Biochemist: A tryptophan flanked by charged side chains marks this site on the C2 domain of human regulating synaptic membrane exocytosis protein 2.

The target sequence is: LSGQLSIKLWFDKVGHQLIVTILGAKDLPSREDGRPRNPYVKIYFLPDRSDKNKRRTKTVKKTLEPKWNQTFIYSPVHRREFRERMLEITLWDQARVREEESEFLGEILIELETALLDDEPHWY

The starting nanobody is: DVQLVESGGGLVQPGGSLRLSCAASGFTFSTSKMGWFRQAPGKEREFIGTISWFRGRTWYAVSEKGRFTISRDNSKNTLYLQMNSLRPEDTAVYYCAREIDRPDSSGSYYWGQGTLVTVSS

Structural biologist: Numbering runs sequentially along each chain, with no antibody scheme. Every structure and binding change here is computed, and none is confirmed by measurement.

Biochemist: Each step alters the parent, our best binder so far. How does p.Lys33Thr/p.Phe54Arg compare with the start?

Structural biologist: It is predicted to outperform it by far, and becomes the parent. In CDR1, Lys33 forms salt bridges with target Glu88 and Glu107, while Phe54 in CDR2 only grazes the target. After the swaps the pose shifts: Arg54 takes over both bridges and lies against target Phe104, Thr33 brushes target Arg49, and binder Arg57 also reaches Glu107. CDR2 seems well placed to supply this acidic patch with positive charge, though neither swap can take sole credit.

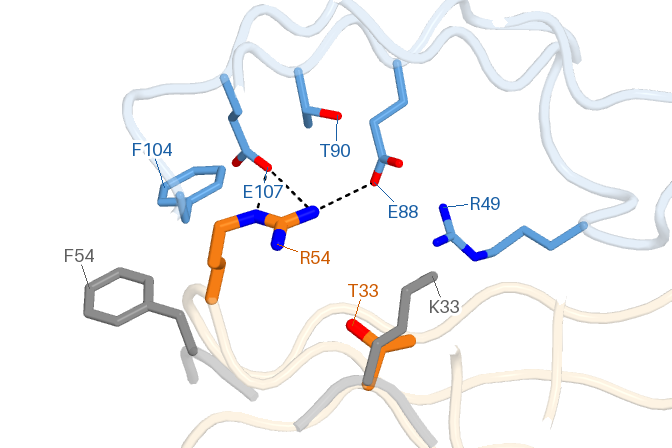
The p.Lys33Thr/p.Phe54Arg swaps, with old side chains gray, new ones orange, and target Arg49, Glu88, Phe104 and Glu107 blue. The close-ups each come from a single predicted structure, whose polar contacts are dashed; the text follows the consensus of the predictions, so the two can differ.

Biochemist: Would I regret ordering p.Pro103Glu/p.Tyr109Asp?

Structural biologist: Probably; predicted binding gets far worse. In the parent's CDR3, Pro103 rests against target Tyr40, Arg56 and Gln94, and Tyr109 hydrogen-bonds to the backbone of target Arg49. The variant has no reliable pose, so I can only infer that carboxylates replace those rings poorly.

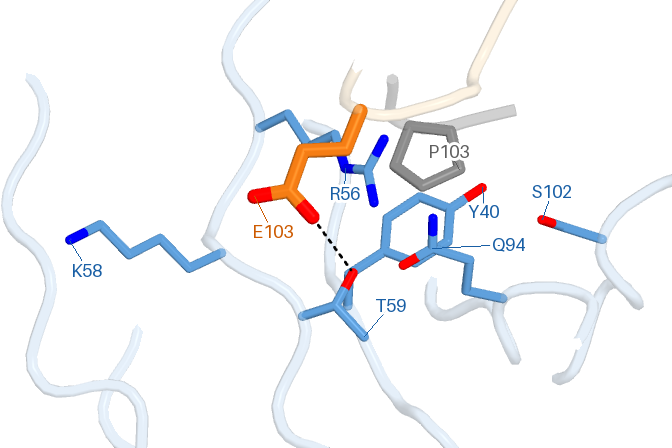
The p.Pro103Glu swap with target Tyr40, Arg56 and Gln94.

Biochemist: True or false: p.Ser108Phe boosts affinity.

Structural biologist: False; predicted affinity drops sharply. The small hydroxyl of binder Ser108 hydrogen-bonds to target Asp51 and Lys54. Phenylalanine cannot make those bonds and may crowd this polar spot, though its placement is uncertain.

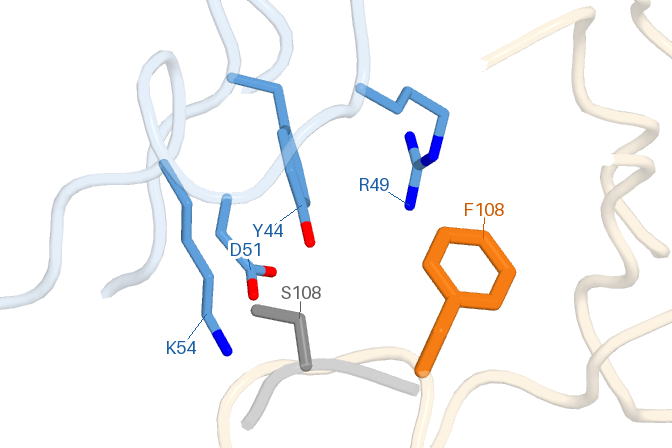
The p.Ser108Phe swap with target Asp51 and Lys54.

Biochemist: Is p.Ser108Trp a poorer binder than the parent?

Structural biologist: Yes, far poorer in the prediction. Tryptophan trades serine's bonds for one to the backbone of target Arg49, and binder Arg54 loses its bridge to target Glu88. Bulk here seems to disturb even distant parts of the interface.

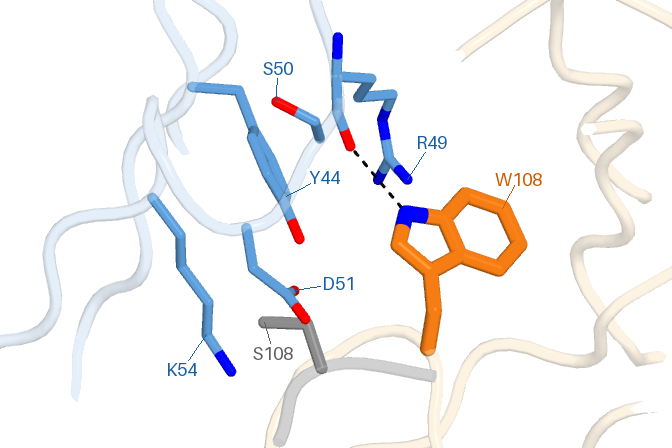
The p.Ser108Trp swap with target Arg49, Asp51 and Lys54.

Biochemist: How does p.Glu99Met compare with the parent?

Structural biologist: Its computed affinity falls far short. Binder Glu99 pairs with target Lys42 and Arg49 and hydrogen-bonds to target Tyr44. No convincing pose emerges with methionine, which offers length but presumably leaves those basic residues without their partner.

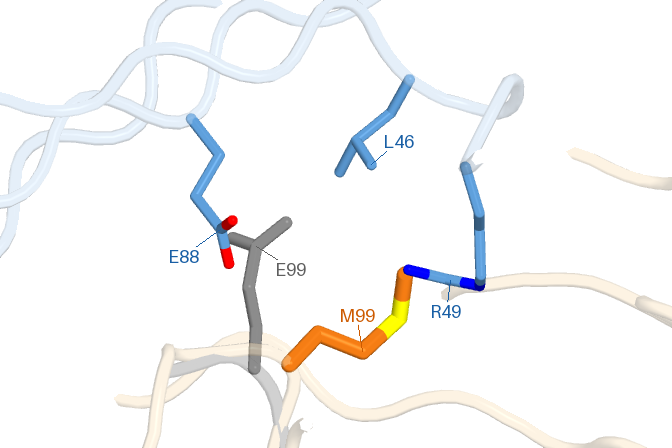
The p.Glu99Met swap with target Leu46, Arg49 and Glu88.

Biochemist: Is p.Pro103Ile an order I'd regret?

Structural biologist: Probably; modelled binding gets worse. Isoleucine touches target Gln94 and Arg98, giving up proline's packing on target Tyr40 and Arg56 and its backbone hydrogen bond to Arg56. Binder Arg54 also loses target Glu88, and binder Glu99 loses target Tyr44. New contacts from binder Asp101 apparently cannot compensate.

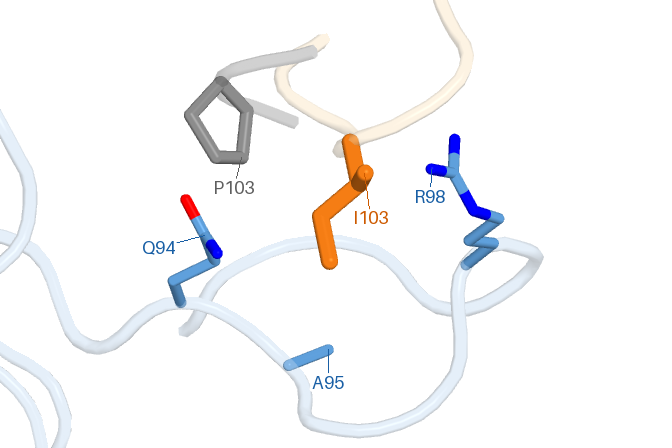
The p.Pro103Ile swap with target Gln94, Ala95 and Arg98.

Biochemist: True or false: p.Pro103Gln/p.Tyr110Ala raises affinity.

Structural biologist: False; predicted affinity stays about level, so the parent stands. Like isoleucine, glutamine leaves target Tyr40 and Arg56 and lies against Gln94 and Arg98. Binder Tyr110 only skims target Glu101, and alanine makes no lasting contact. Proline is therefore replaceable in this combination, though the contacts don't clearly explain why it fares better than isoleucine.

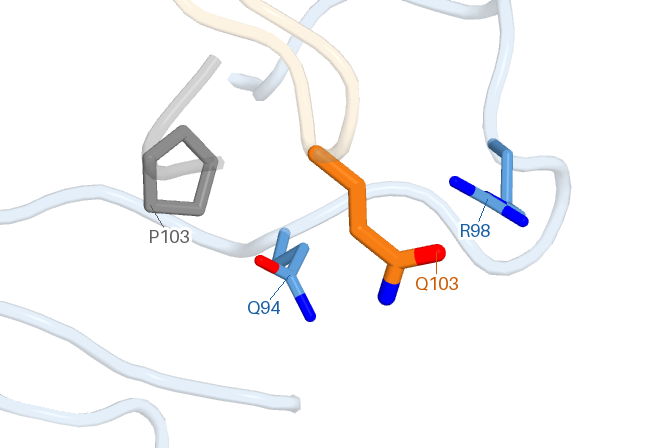
The p.Pro103Gln swap with target Gln94 and Arg98.

Biochemist: Does p.Arg54Val/p.Arg57Glu make a poorer binder?

Structural biologist: Yes, a much poorer one is predicted, with no dependable pose. Both parent arginines pair with target Glu107, and Arg54 also with Glu88. Removing one positive charge and reversing the other plausibly turns attraction to that patch into repulsion.

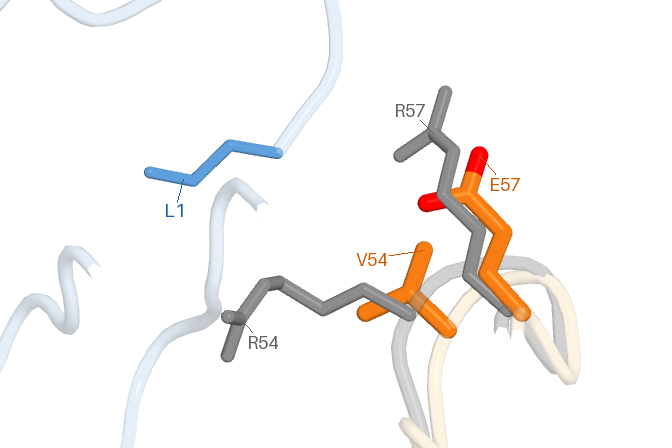
The p.Arg54Val/p.Arg57Glu swaps with target Leu1.

Biochemist: Where does p.Glu99Asp/p.Ser108Tyr stand against the parent?

Structural biologist: Far below it in predicted affinity. Aspartate keeps the charge but may be too short to span target Lys42 and Arg49, while tyrosine puts a ring where serine bonds to target Asp51 and Lys54. The pose is unresolved, and either swap could be responsible.

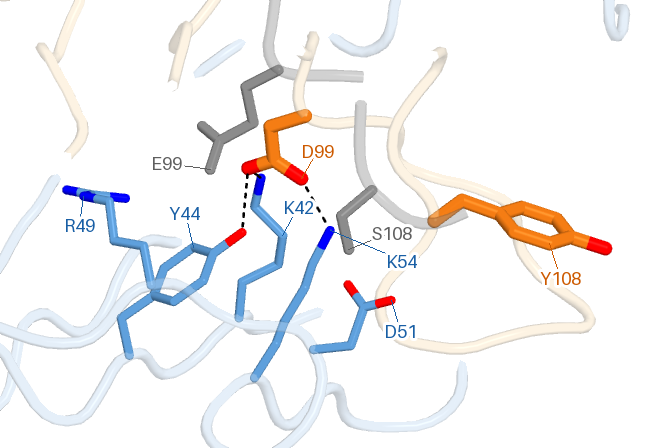
The p.Glu99Asp/p.Ser108Tyr swaps with target Lys42, Arg49, Asp51 and Lys54.

Biochemist: Would I be sorry to order p.Glu99Ile/p.Pro103Asn?

Structural biologist: Probably; expected binding is far weaker, and no trustworthy pose appears. Isoleucine cannot replace glutamate's salt bridges, which echoes the methionine result, but losing proline's fit against target Tyr40 and Arg56 may contribute too.

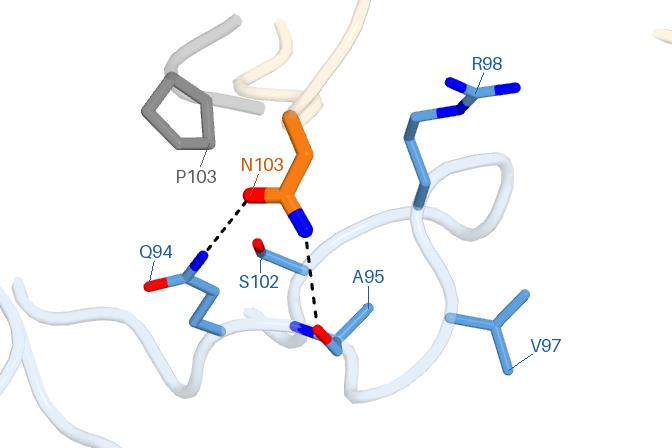
The p.Pro103Asn swap with target Gln94, Arg98 and Ser102.

Biochemist: True or false: p.Asp101Asn/p.Ser106Asp strengthens binding.

Structural biologist: True, predicted affinity goes up, and both swaps carry forward. Binder Asp101 lies on target Trp92, close to the like charge of target Glu101. Asparagine keeps that packing and the backbone hydrogen bonds to target Ser102, probably while easing repulsion. Binder position 106 has no stable contact before or after, but its contribution can't be separated out.

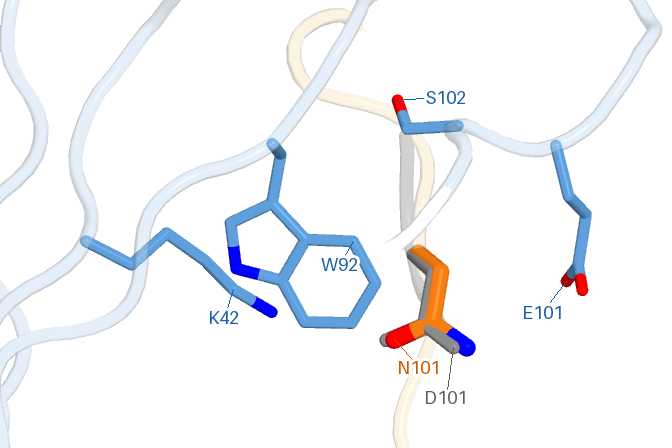
The p.Asp101Asn swap with target Trp92, Glu101 and Ser102.

Biochemist: Is p.Pro103Gly/p.Ser108Tyr weaker than this new parent?

Structural biologist: Yes, far weaker as modelled. Glycine makes backbone hydrogen bonds to target Tyr40, Arg56 and Ser102 but lacks proline's packing. Tyrosine leans on target Ser50 and Asp51 and bonds to the Arg49 backbone, abandoning serine's hydrogen bonds. Binder Arg57 also loses its bridge to target Glu107. A looser loop and added bulk could both hurt.

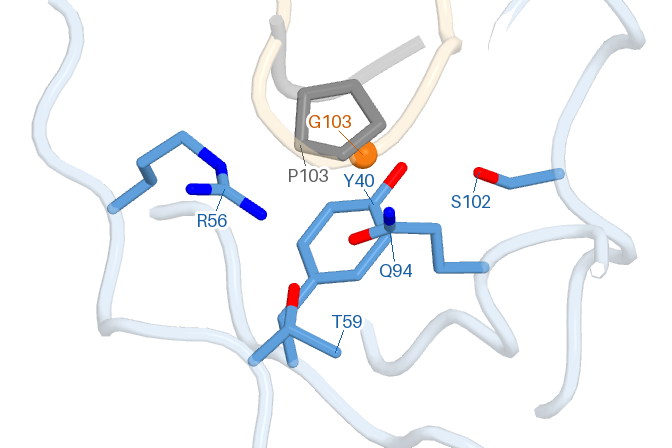
The p.Pro103Gly swap with target Tyr40, Arg56 and Ser102.

Biochemist: How does p.Trp53Val/p.Pro103Ala measure up?

Structural biologist: It falls far short in predicted binding, without a settled pose. Binder Trp53 rests on target Phe104, and Pro103 on target Tyr40. Smaller side chains probably sacrifice packing against both aromatic rings.

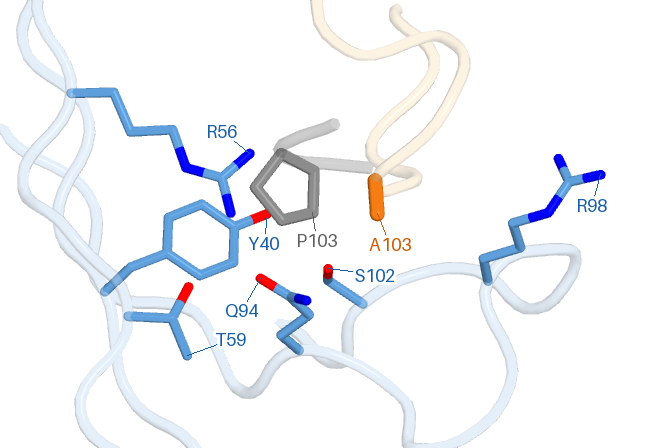
The p.Pro103Ala swap with target Tyr40, Arg56 and Gln94.

Biochemist: Would I regret p.Gly107Asp?

Structural biologist: No, it improves predicted binding and joins the parent. Glycine hardly reaches target Asp51, and aspartate holds no steady contact. Nearby, binder Asn101 now hydrogen-bonds to target Glu101 instead of simply touching it. The swap may influence the loop's shape, but direct contacts don't explain the gain.

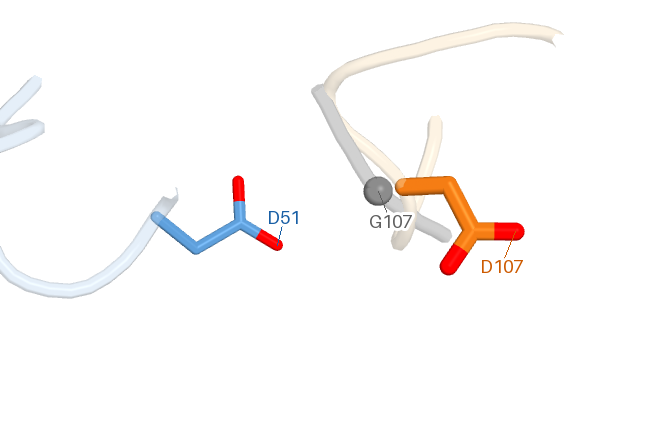
The p.Gly107Asp swap with target Asp51.

Biochemist: True or false: p.Thr50Tyr/p.Asn101Ser increases affinity.

Structural biologist: False; computed affinity falls steeply. Tyrosine keeps threonine's contact with target Arg49 and adds Leu46 and a hydrogen bond to Glu88. Serine loses asparagine's bond to target Glu101 and gains one to Tyr40. Meanwhile, binder framework residues Phe37 and Phe47 lose their hold on target Pro47, Asp48 and Ser50. Perhaps the larger tyrosine pries that loop away, though neither swap is isolated.

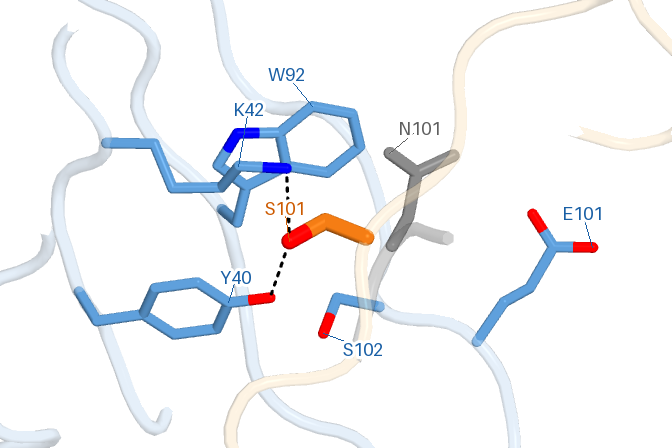
The p.Asn101Ser swap with target Tyr40, Lys42, Trp92 and Glu101.

Biochemist: Is p.Asn101Asp/p.Ser108Arg a poorer binder?

Structural biologist: Yes, far poorer by prediction, with no credible pose. Aspartate restores a negative charge where asparagine bonds to target Glu101. Arginine is probably too long for serine's place beside target Asp51, and may repel target Lys54.

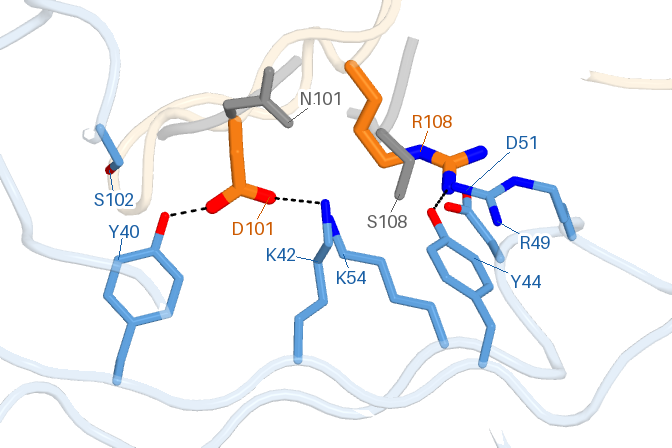
The p.Asn101Asp/p.Ser108Arg swaps with target Lys42, Asp51, Lys54 and Ser102.

Biochemist: Which design ranks highest overall?

Structural biologist: The one carrying p.Lys33Thr/p.Phe54Arg/p.Asp101Asn/p.Ser106Asp/p.Gly107Asp. It is predicted to bind far better than the start, with a confidently modelled interface.

Its sequence is: DVQLVESGGGLVQPGGSLRLSCAASGFTFSTSTMGWFRQAPGKEREFIGTISWRRGRTWYAVSEKGRFTISRDNSKNTLYLQMNSLRPEDTAVYYCAREINRPDSDDSYYWGQGTLVTVSS

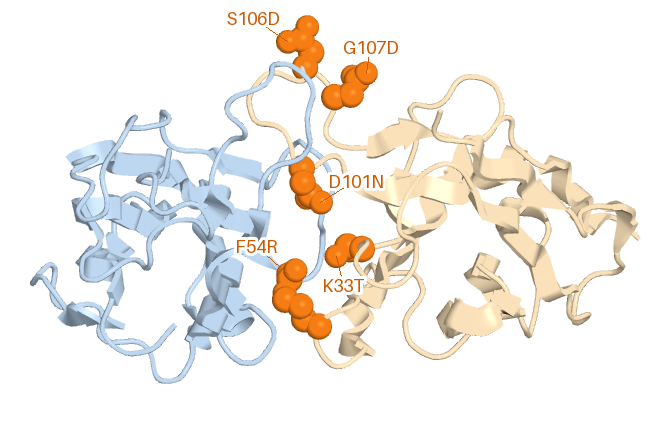
The whole final complex, with the target pale blue, the binder pale orange, and side chains that differ from the start as orange spheres.

Biochemist: So what does this target want from a binder?

Structural biologist: The predictions favor matching each charged patch locally. That means arginines at binder positions 54 and 57 for the patch formed by target Glu88 and Glu107, and glutamate at binder position 99 for target Lys42 and Arg49. Neutral asparagine seems to suit binder position 101, between target Trp92 and Glu101, and a small serine suits 108, beside target Asp51 and Lys54. Aspartate is favored at binder position 107 despite lacking a partner.

For packing, the best design keeps Trp53 on target Phe104, Pro103 on target Tyr40, and its framework phenylalanines against the loop around target Arg49. On the binder, the predictions argue against bulk at 108, hydrophobic residues at 99, and stripping the positive charge from CDR2.